# A nanobody against an Azospirillum SEC-C domain protein

The surface covered by this nanobody combined a short exposed strand, neighbouring helices and several loops of its target, a SEC-C metal-binding domain-containing protein from Azospirillum. All structures and outcomes here were computed, and none was measured.

Target: MDFPPLALNSSTPKAVTNIIEEFCRSIAPAPPVFVPVVPEPTAVVSECFPNVAAKVERDGGEIAYGWSIWEWPEVFIEAEHHAVWRSPTGDLIDVTPRPEREKKVLFVPDPETVYDWESNRRIDNRRLAIADDPYLREFLENAAEMAAFMERKSVGLTVSFNPAELFPLASRQQVLLNYLAERYGKKGRGQNQRRVGRNDPCPCGSGKKFKKCHGND

Starting nanobody: QVQLVESGGGLAQAGGSLRLSCAASGRTETIGMSAWFRQPPGKEREFVAAGNVGSGIRYYADSVKGRFTISRDNAKNTVYLQMNSLKPEDTAVYYCAANPREGVFNPDLYDYWGQGTQVTVSS

In silico complex, binder last:
């Protein structure tokens, strides 16, 4: 199961704020550190575990397990299970290319939470709402529900599902993401979503207009 | 940045097979996930199959599990959909899609799309 950052607007934090530090401490005892991104020529986006394993095979060192931190500033923060390369001299380097070509990641070392090489299954992300917004909390809960759905549908390396069963979760995710973009929004990056008009029926199925339901916080 | 071109569609009889291809060009190293969607006549686009580039994990709609197989040739930057035991309800325009991020199943979240290839299955 692969769990990308929920929001396409999320990026590497620019600094370790108090709330980011507290979040990271709730995950693992080691402090967060910025790790430079120096992609290997053959490395694949989003495949950090195989990328680092290949690096260790070629150049020695070891796999350093932990979490990469994603932030939508003032909205929420998210930790994605990750690995970086520890060189034979002890330096941490992230060898996995970033989609936005970021030059560094914020990384929380966690040597006790390793990748399951036998199943290739990933651990769901850890998430913390920053804004006090019930629709944001529903968005984060929806993410956990989608992860659990996919886990239940897994047999070996094959996941199969009825798209009609996924549709309510995916449709709700889309509505909540559109709400968050409108309320907290940064325009543009990677987002091709149609906005729900204030007078459109709310996608939650209540029968109310969007402005009288999820669009009227 | 990424261009996708489907081929291999056409007419098949029920019980027959077709193999669709999706050739990628441009910044193909940025692709993390590839997928096939289809749009039956008069219906909305629906998920068919998807695969992560490196992990070997493959995703299928229940309606095609056991009949369709998604695969990838990394050397050619080409994704395939092998379609066996075809049924008339498989008739649709099939679209290849790609995204930098993994775990994406909603068509609205895919960054790159092919033009579509028609598959028609007669009874």
């Amino acid at each position: 199961m692969d769990f990308p950052p929920l929001a396409l607007n999320s990026s590497t934090p620019k600094a370790v704020t108090n709330i980011i530090e507290e979040f990271c401490r709730s995950i693992a005892p080691a402090p967060p550190v910025f790790v430079p991104v120096v992609p290997e020529p053959t490395a694949v986006v989003s495949e950090c575990f195989p990328n680092v394993a290949a690096k260790v095979e070629r150049d020695g060192g070891e796999i350093a397990y932990g979490w990469s931190i994603w932030e939508w500033p003032e909205v929420f923060i998210e930790a994605e299970h990750h690995a970086v390369w520890r060189s034979p001299t002890g330096d941490l380097i992230d060898v996995t290319p970033r989609p936005e070509r970021e030059k560094k990641v914020l990384f929380v070392p966690d040597p006790e939470t390793v990748y399951d090489w036998e199943s290739n299954r990933r651990i769901d992300n850890r998430r913390l709402a920053i804004a006090d917004d019930p629709y944001l909390r529903e968005f984060l809960e929806n993410a956990a529900e989608m992860a659990a759905f996919m886990e239940r549908k897994s047999v070996g390396l094959t996941v199969s599902f009825n798209p009609a069963e996924l549709f309510p979760l995916a449709s709700r995710q889309q509505v909540l993401l559109n709400y968050l973009a409108e309320r907290y929004g940064k325009k543009g990056r990677g987002q091709n979503q149609r906005r729900v008009g204030r007078n459109d029926p709310c996608p939650c199925g209540s029968g109310k207009k969007f402005k009288k339901c999820h669009g009227n916080d | 940045q990424v261009q996708l071109v489907e081929s291999g569609g056409g007419l098949a009889q029920a019980g027959g097979s077709l193999r669709l291809s999706c050739a990628a060009s441009g910044r193909t190293e940025t692709i993390g996930m590839s997928a096939w969607f289809r749009q039956p006549p008069g219906k909305e686009r629906e998920f068919v199959a998807a695969g992560n580039v490196g992990s070997g994990i493959r995703y299928y709609a229940d309606s095609v599990k056991g009949r369709f197989t998604i695969s990838r040739d990394n050397a050619k930057n080409t994704v395939y959909l092998q379609m066996n035991s075809l049924k008339p309800e498989d008739t649709a325009v099939y679209y290849c899609a790609a995204n930098p991020r993994e775990g994406v199943f909603n068509p609205d979240l895919y960054d790159y799309w092919g033009q579509g290839t028609q598959v028609t299955v007669s009874s």

Numbering runs sequentially along each chain. At the start, binder R58, Y60 and D62 formed backbone hydrogen bonds along target L157–N162, while binder F105 rested against target M150, F161 and L166. Each step mutated the incumbent, the best nanobody so far, and was compared with it.

## CDR2 against the strand

The first step was Y59→E, replacing a CDR2 tyrosine that lay against target V159. The prediction was that, should the binder carry it, affinity would fall steeply. No reliable pose emerged, so the new contacts were unknown. A charged carboxylate was probably a poor partner for this hydrophobic surface.

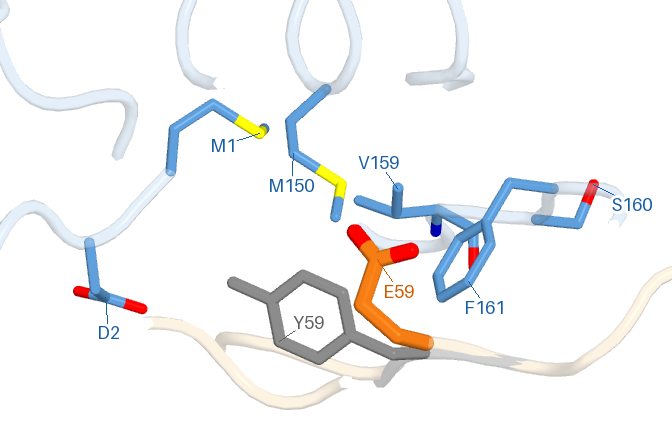
Y59→E laid onto the earlier pose near target M150, V159 and F161, with the old side chain gray, the new one orange and target residues blue. The close-ups each come from a single predicted structure, whose polar contacts are dashed; only those that persist from model to model count as bonds in the text.

Y59→W put a larger ring in place of the same tyrosine beside target V159. The modelled result: no real change in binding. In a shifted pose, the tryptophan covered target V159 and F161, and binder V104 reached target F3. The site apparently accepted either aromatic residue without rewarding extra bulk.

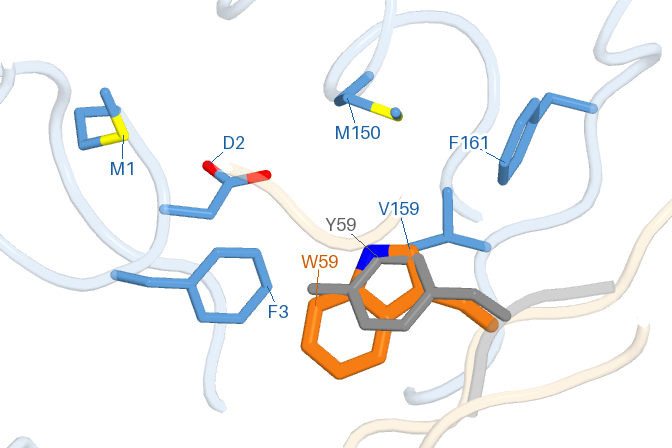
Y59→W near target F3, M150, V159 and F161.

## The loops around the rim

T30→L changed a CDR1 threonine that only grazed target V45. In this binder, the mutation did not appreciably alter predicted binding. The pose moved, but leucine also just brushed V45, perhaps too distant to bury its greasier side chain.

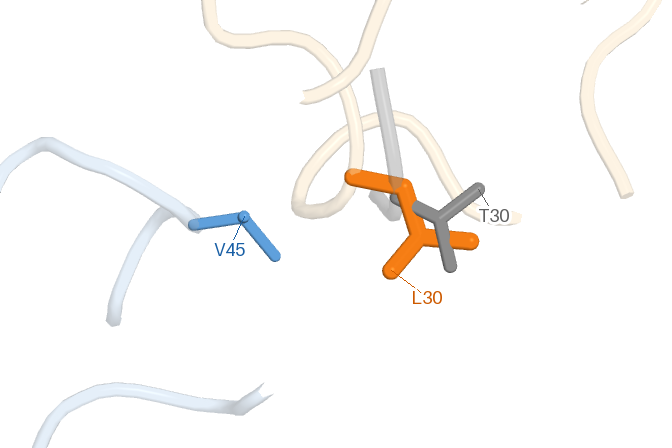
T30→L beside target V45.

G54→S added a side chain to a CDR2 glycine in faint contact with target E47. The variant showed neither gain nor loss in computed binding. Serine settled against E47 as the pose adjusted, and binder S55 hydrogen-bonded to target D2. Such exposed polar contacts may only have replaced bonds to water.

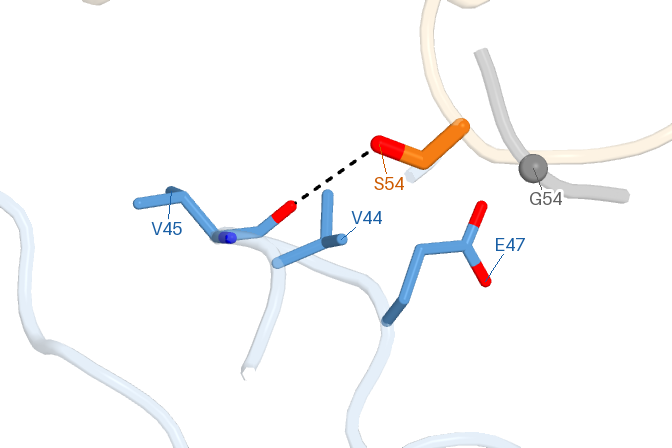
G54→S near target V44, V45 and E47.

S55→N and R101→L came together. CDR2's S55 had a backbone hydrogen bond with target E47, while CDR3's R101 leaned on target P4 and bonded to the backbone of P5. Given both mutations, the variant was expected to roughly equal the incumbent. In the altered pose, N55 skimmed target E47 and N120, and L101 kept the P4 contact. Neither lost bond seemed essential.

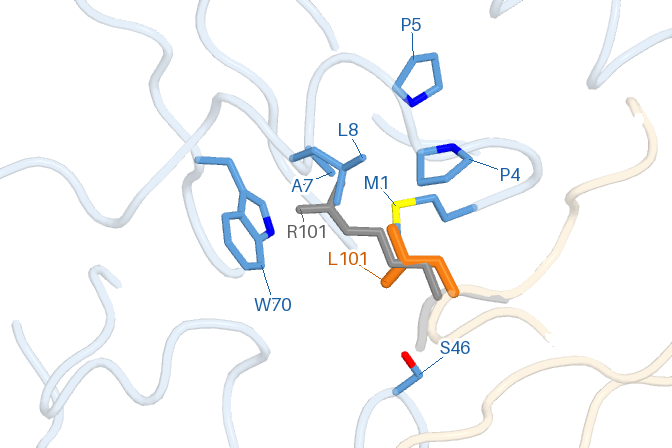
R101→L near target P4, P5 and L8.

The next step paired R101→K, at the arginine touching target P4 and P5, with G103→S, at a CDR3 glycine grazing target D2. What they produced was essentially unaltered predicted binding. The binder shifted, leaving K101 loosely near P4 and P5, and S103 loosely near target A170 and Q173. This part of CDR3 appeared weakly anchored.

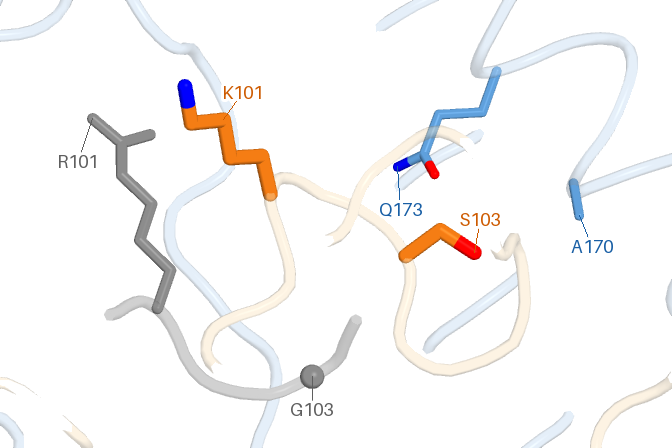
R101→K and G103→S, with the old binder laid onto the new pose and target A170 and Q173 drawn.

E29→Q removed a CDR1 charge that hardly reached target V45. With the binder carrying it, modelled affinity held steady. The pose changed and glutamine found no lasting partner, suggesting a position outside the working interface.

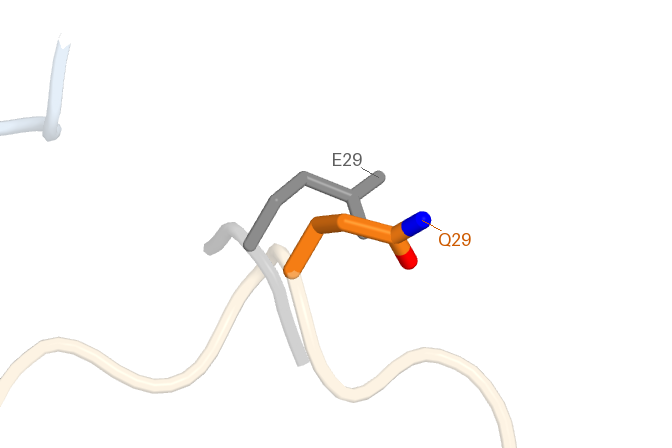
E29→Q, with no target residue close enough to be drawn.

R101→G deleted the side chain that met target P4 and P5. The forecast: about the same binding. Glycine made no persistent contact in the shifted pose, so this single mutation implied that the arginine had contributed little overall.

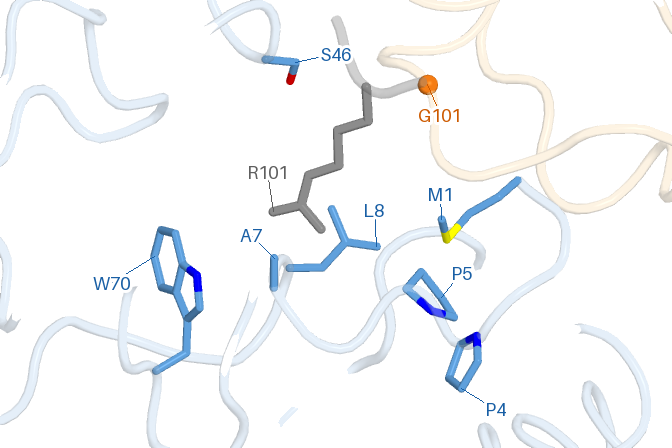
R101→G near target P4, P5 and L8.

R101→H changed that arginine beside target P4 again, together with F105→N, at the CDR3 ring lying on target M150, F161 and L166. In this binder, the pair left predicted binding about level. After a change of pose, H101 met target P99, and N105 retained only F161. Binder V104 also moved onto F161, possibly compensating for the missing ring.

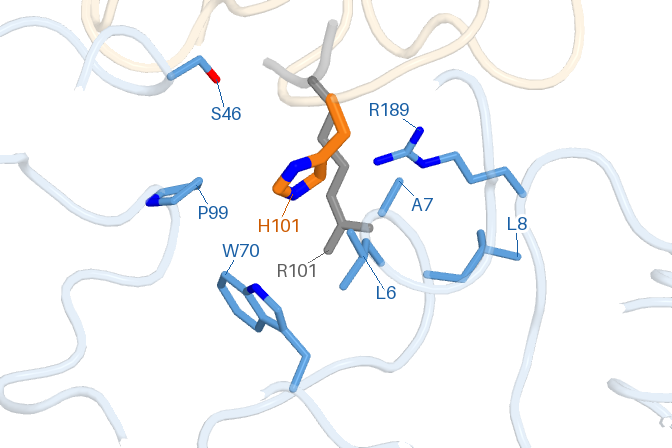
R101→H near target L8, W70 and P99.

T30→F was combined with R58→A. The threonine had grazed target V45, and the CDR2 arginine had paired backbone to backbone with target L157 and V159. This variant was modelled to bind neither better nor worse. With the pose displaced, F30 lay against the target's V45 and R101. A58 preserved the pairing, as makes sense for bonds that use no side-chain atoms.

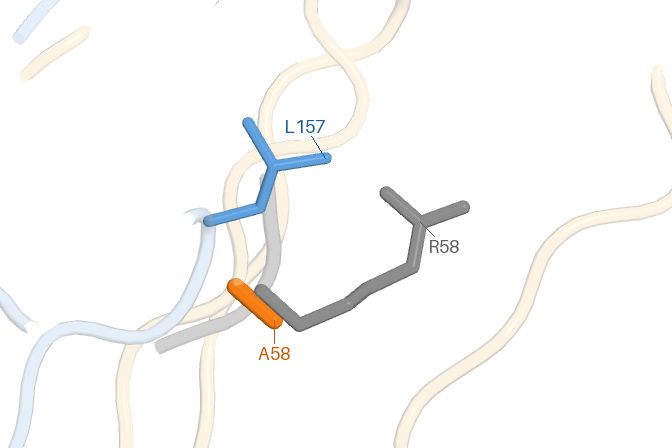
R58→A beside target L157.

I31→P replaced a CDR1 residue just touching target V44, while R101→Y replaced the arginine at target P4 and P5. Given these mutations, binding was expected to match the incumbent's. P31 had no stable contact in the new pose, Y101 met target L8, and binder I57 and E102 reached target M1 and P4, respectively. Peripheral contacts seemed to be traded evenly. The starting design remained the incumbent.

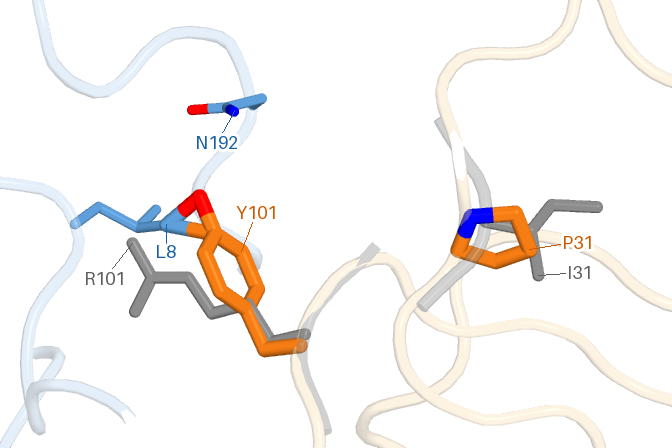
R101→Y and I31→P, with the old binder laid onto the new pose and target L8 and N192 drawn.

## CDR3 and the helical face

N106→F and L109→N both fell in CDR3. N106 had hydrogen-bonded to target Q174, and L109 had brushed target Q173 and Q174. What they produced was tighter predicted binding, and both were carried forward. In a shifted pose, F106 spread over target L166, F167 and A170, while N109 stayed marginally near Q174. Burying a ring against this nonpolar helix was a plausible explanation, although neither mutation was tested alone.

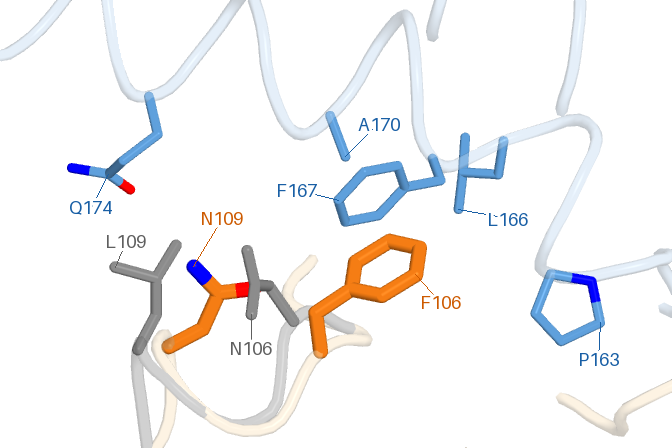
N106→F and L109→N, with the old binder laid onto the new pose near target L166, F167, A170 and Q174.

R101→F was paired with F105→V. By now R101 only skimmed target P5, A7 and L8, while F105 still covered target M150, F161 and L166. Should the binder carry both, its affinity was predicted to fall, so they were discarded. F101 met target R189 and Q191, and V105 kept only F161. Binder F47 lost target P163 and binder Y59 lost F161, though binder I57 and D62 gained contacts with target L157 and N162. Thinner hydrophobic packing may have been responsible, but the earlier tolerance of F105→N, in another background, cautioned against blaming valine alone.

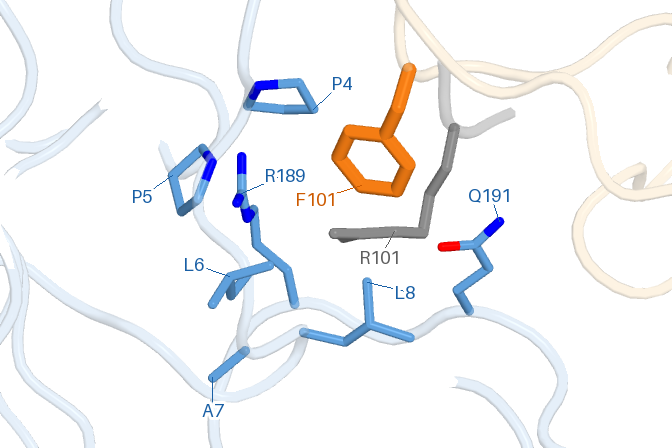
R101→F near target P5, L8, R189 and Q191.

## CDR2, the strand and the flanking loops

S55→G trimmed the serine that had a backbone hydrogen bond with target E47. The computed outcome: no meaningful change in binding. Glycine kept the bond, so the serine side chain was apparently dispensable here.

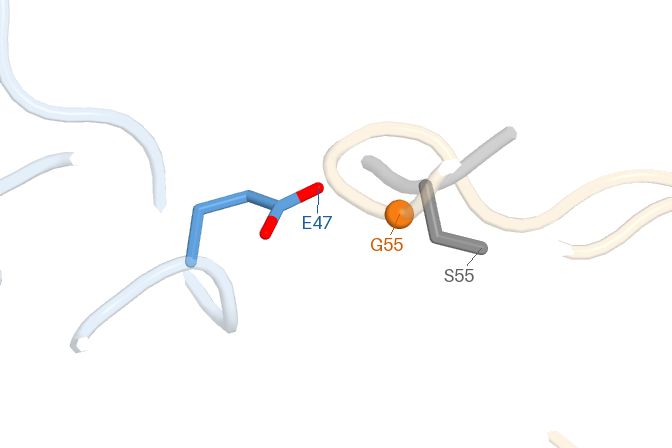
S55→G beside target E47.

Y59→E returned, accompanied by R101→G. The tyrosine now lay on target V159 and F161, and the arginine remained lightly against target P5, A7 and L8. In this binder, the pair sharply reduced predicted binding. Again no trustworthy pose was found. Since R101→G alone had been neutral in the starting design and Y59→E alone very damaging, glutamate was the likely cause.

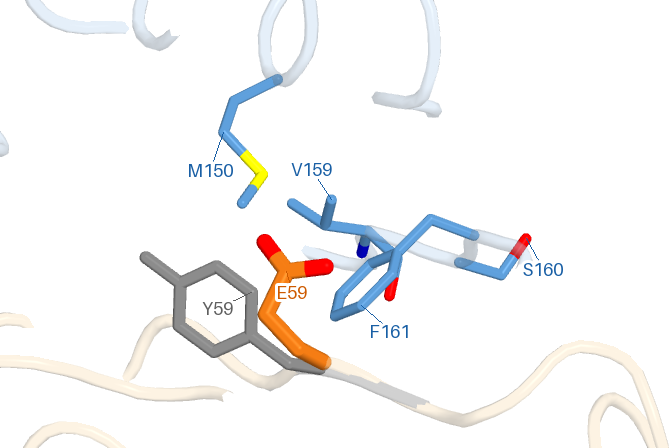
Y59→E laid onto the earlier pose near target M150, V159 and F161.

G56→R and I57→R changed adjacent CDR2 residues. G56 had scarcely touched target L157, and I57 had only light contact with target D2, L157 and V159. This variant was predicted to bind better and became the incumbent. As the pose shifted, R56 rested on L157 and took up a backbone hydrogen bond with target E47, while binder S55 lost its own. R57 formed a salt bridge with D2, bonded to target S154 and lay across L157 and V159. Binder Y59 also reached target M150, and binder F106 reached target P163. Arginine probably suited the site because its long stem could cover nonpolar residues while its charged tip approached acidic ones, but the two mutations' shares were not separated.

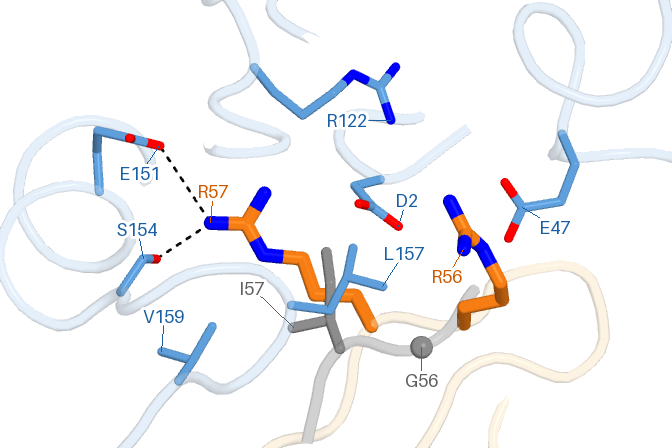
G56→R and I57→R near target D2, E47, S154, L157 and V159.

R58→K kept the positive charge at a residue whose backbone paired with target L157 and V159. Given this mutation, the variant was expected to surpass the incumbent, and it was adopted. The pairing persisted, binder Y59 gained a hydrogen bond to target R122, and binder S55 lost one to target D2. Lysine made no new contact itself, so the reason for the gain was unclear.

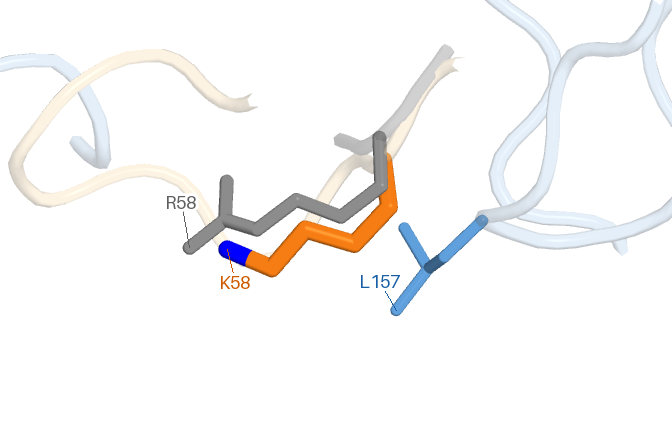
R58→K beside target L157.

R57→P was tried with F105→L. R57 had bridged to target D2, bonded to the backbones of target N120 and G156, and lain against target L157, V159 and the like-charged R122. F105 had covered target M150, F161 and L166. What the pair produced was weaker predicted binding, and the incumbent stayed. In the shifted pose, P57 kept only L157, and L105 slid to target P163, L166 and F167. Binder S55 and R56 lost their hydrogen bonds with target E47, and binder F47 left P163, although binder V53 and S55 picked up loop contacts. Losing the arginine's polar network, the ring's fit or both could have explained the decline.

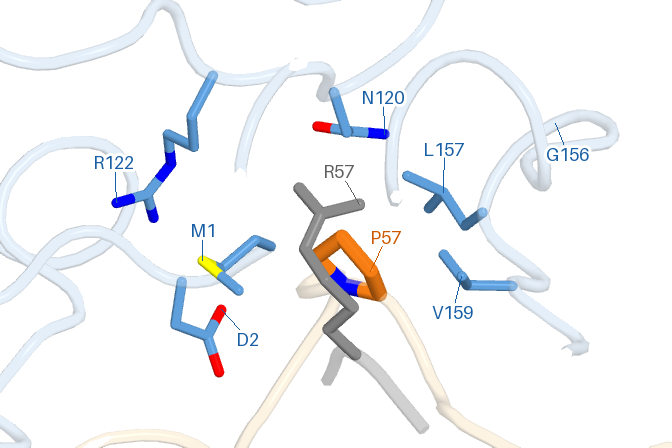
R57→P near target D2, N120, R122, L157 and V159.

## The interface as a whole

The best design carried G56→R, I57→R, R58→K, N106→F and L109→N. It had a confidently modelled interface and was predicted to bind far better than the start.

Final nanobody: QVQLVESGGGLAQAGGSLRLSCAASGRTETIGMSAWFRQPPGKEREFVAAGNVGSRRKYYADSVKGRFTISRDNAKNTVYLQMNSLKPEDTAVYYCAANPREGVFFPDNYDYWGQGTQVTVSS

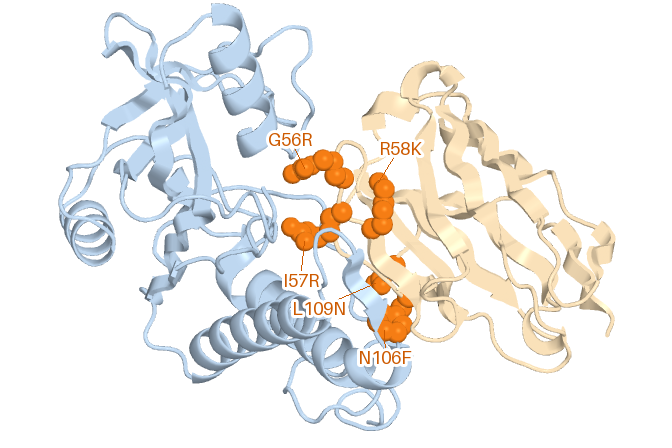
The final complex, with the target pale blue, the binder pale orange and side chains differing from the start as orange spheres.

The predictions favored a binder that paired with the backbone of target L157–N162 through positions 58, 60 and 62, with lysine preferred over arginine at 58. Binder F47, A61 and K65 supported this region, though they were never varied. Position 59 suited an aromatic ring over target V159 and F161, and glutamate there was the clearest thing to avoid.

On the hydrophobic face formed by target M150, F161, P163, L166, F167 and A170, the predictions favored phenylalanines at binder 105 and 106, the latter introduced with N109. Shrinking 105 never helped, though it was always tested with another mutation. At binder 56 and 57 they favored a pair of arginines, reaching target E47 and D2 while covering L157, and disfavored proline at 57 combined with leucine at 105. The CDR1 positions tried and binder positions 54, 55, 101 and 103 offered little predicted gain.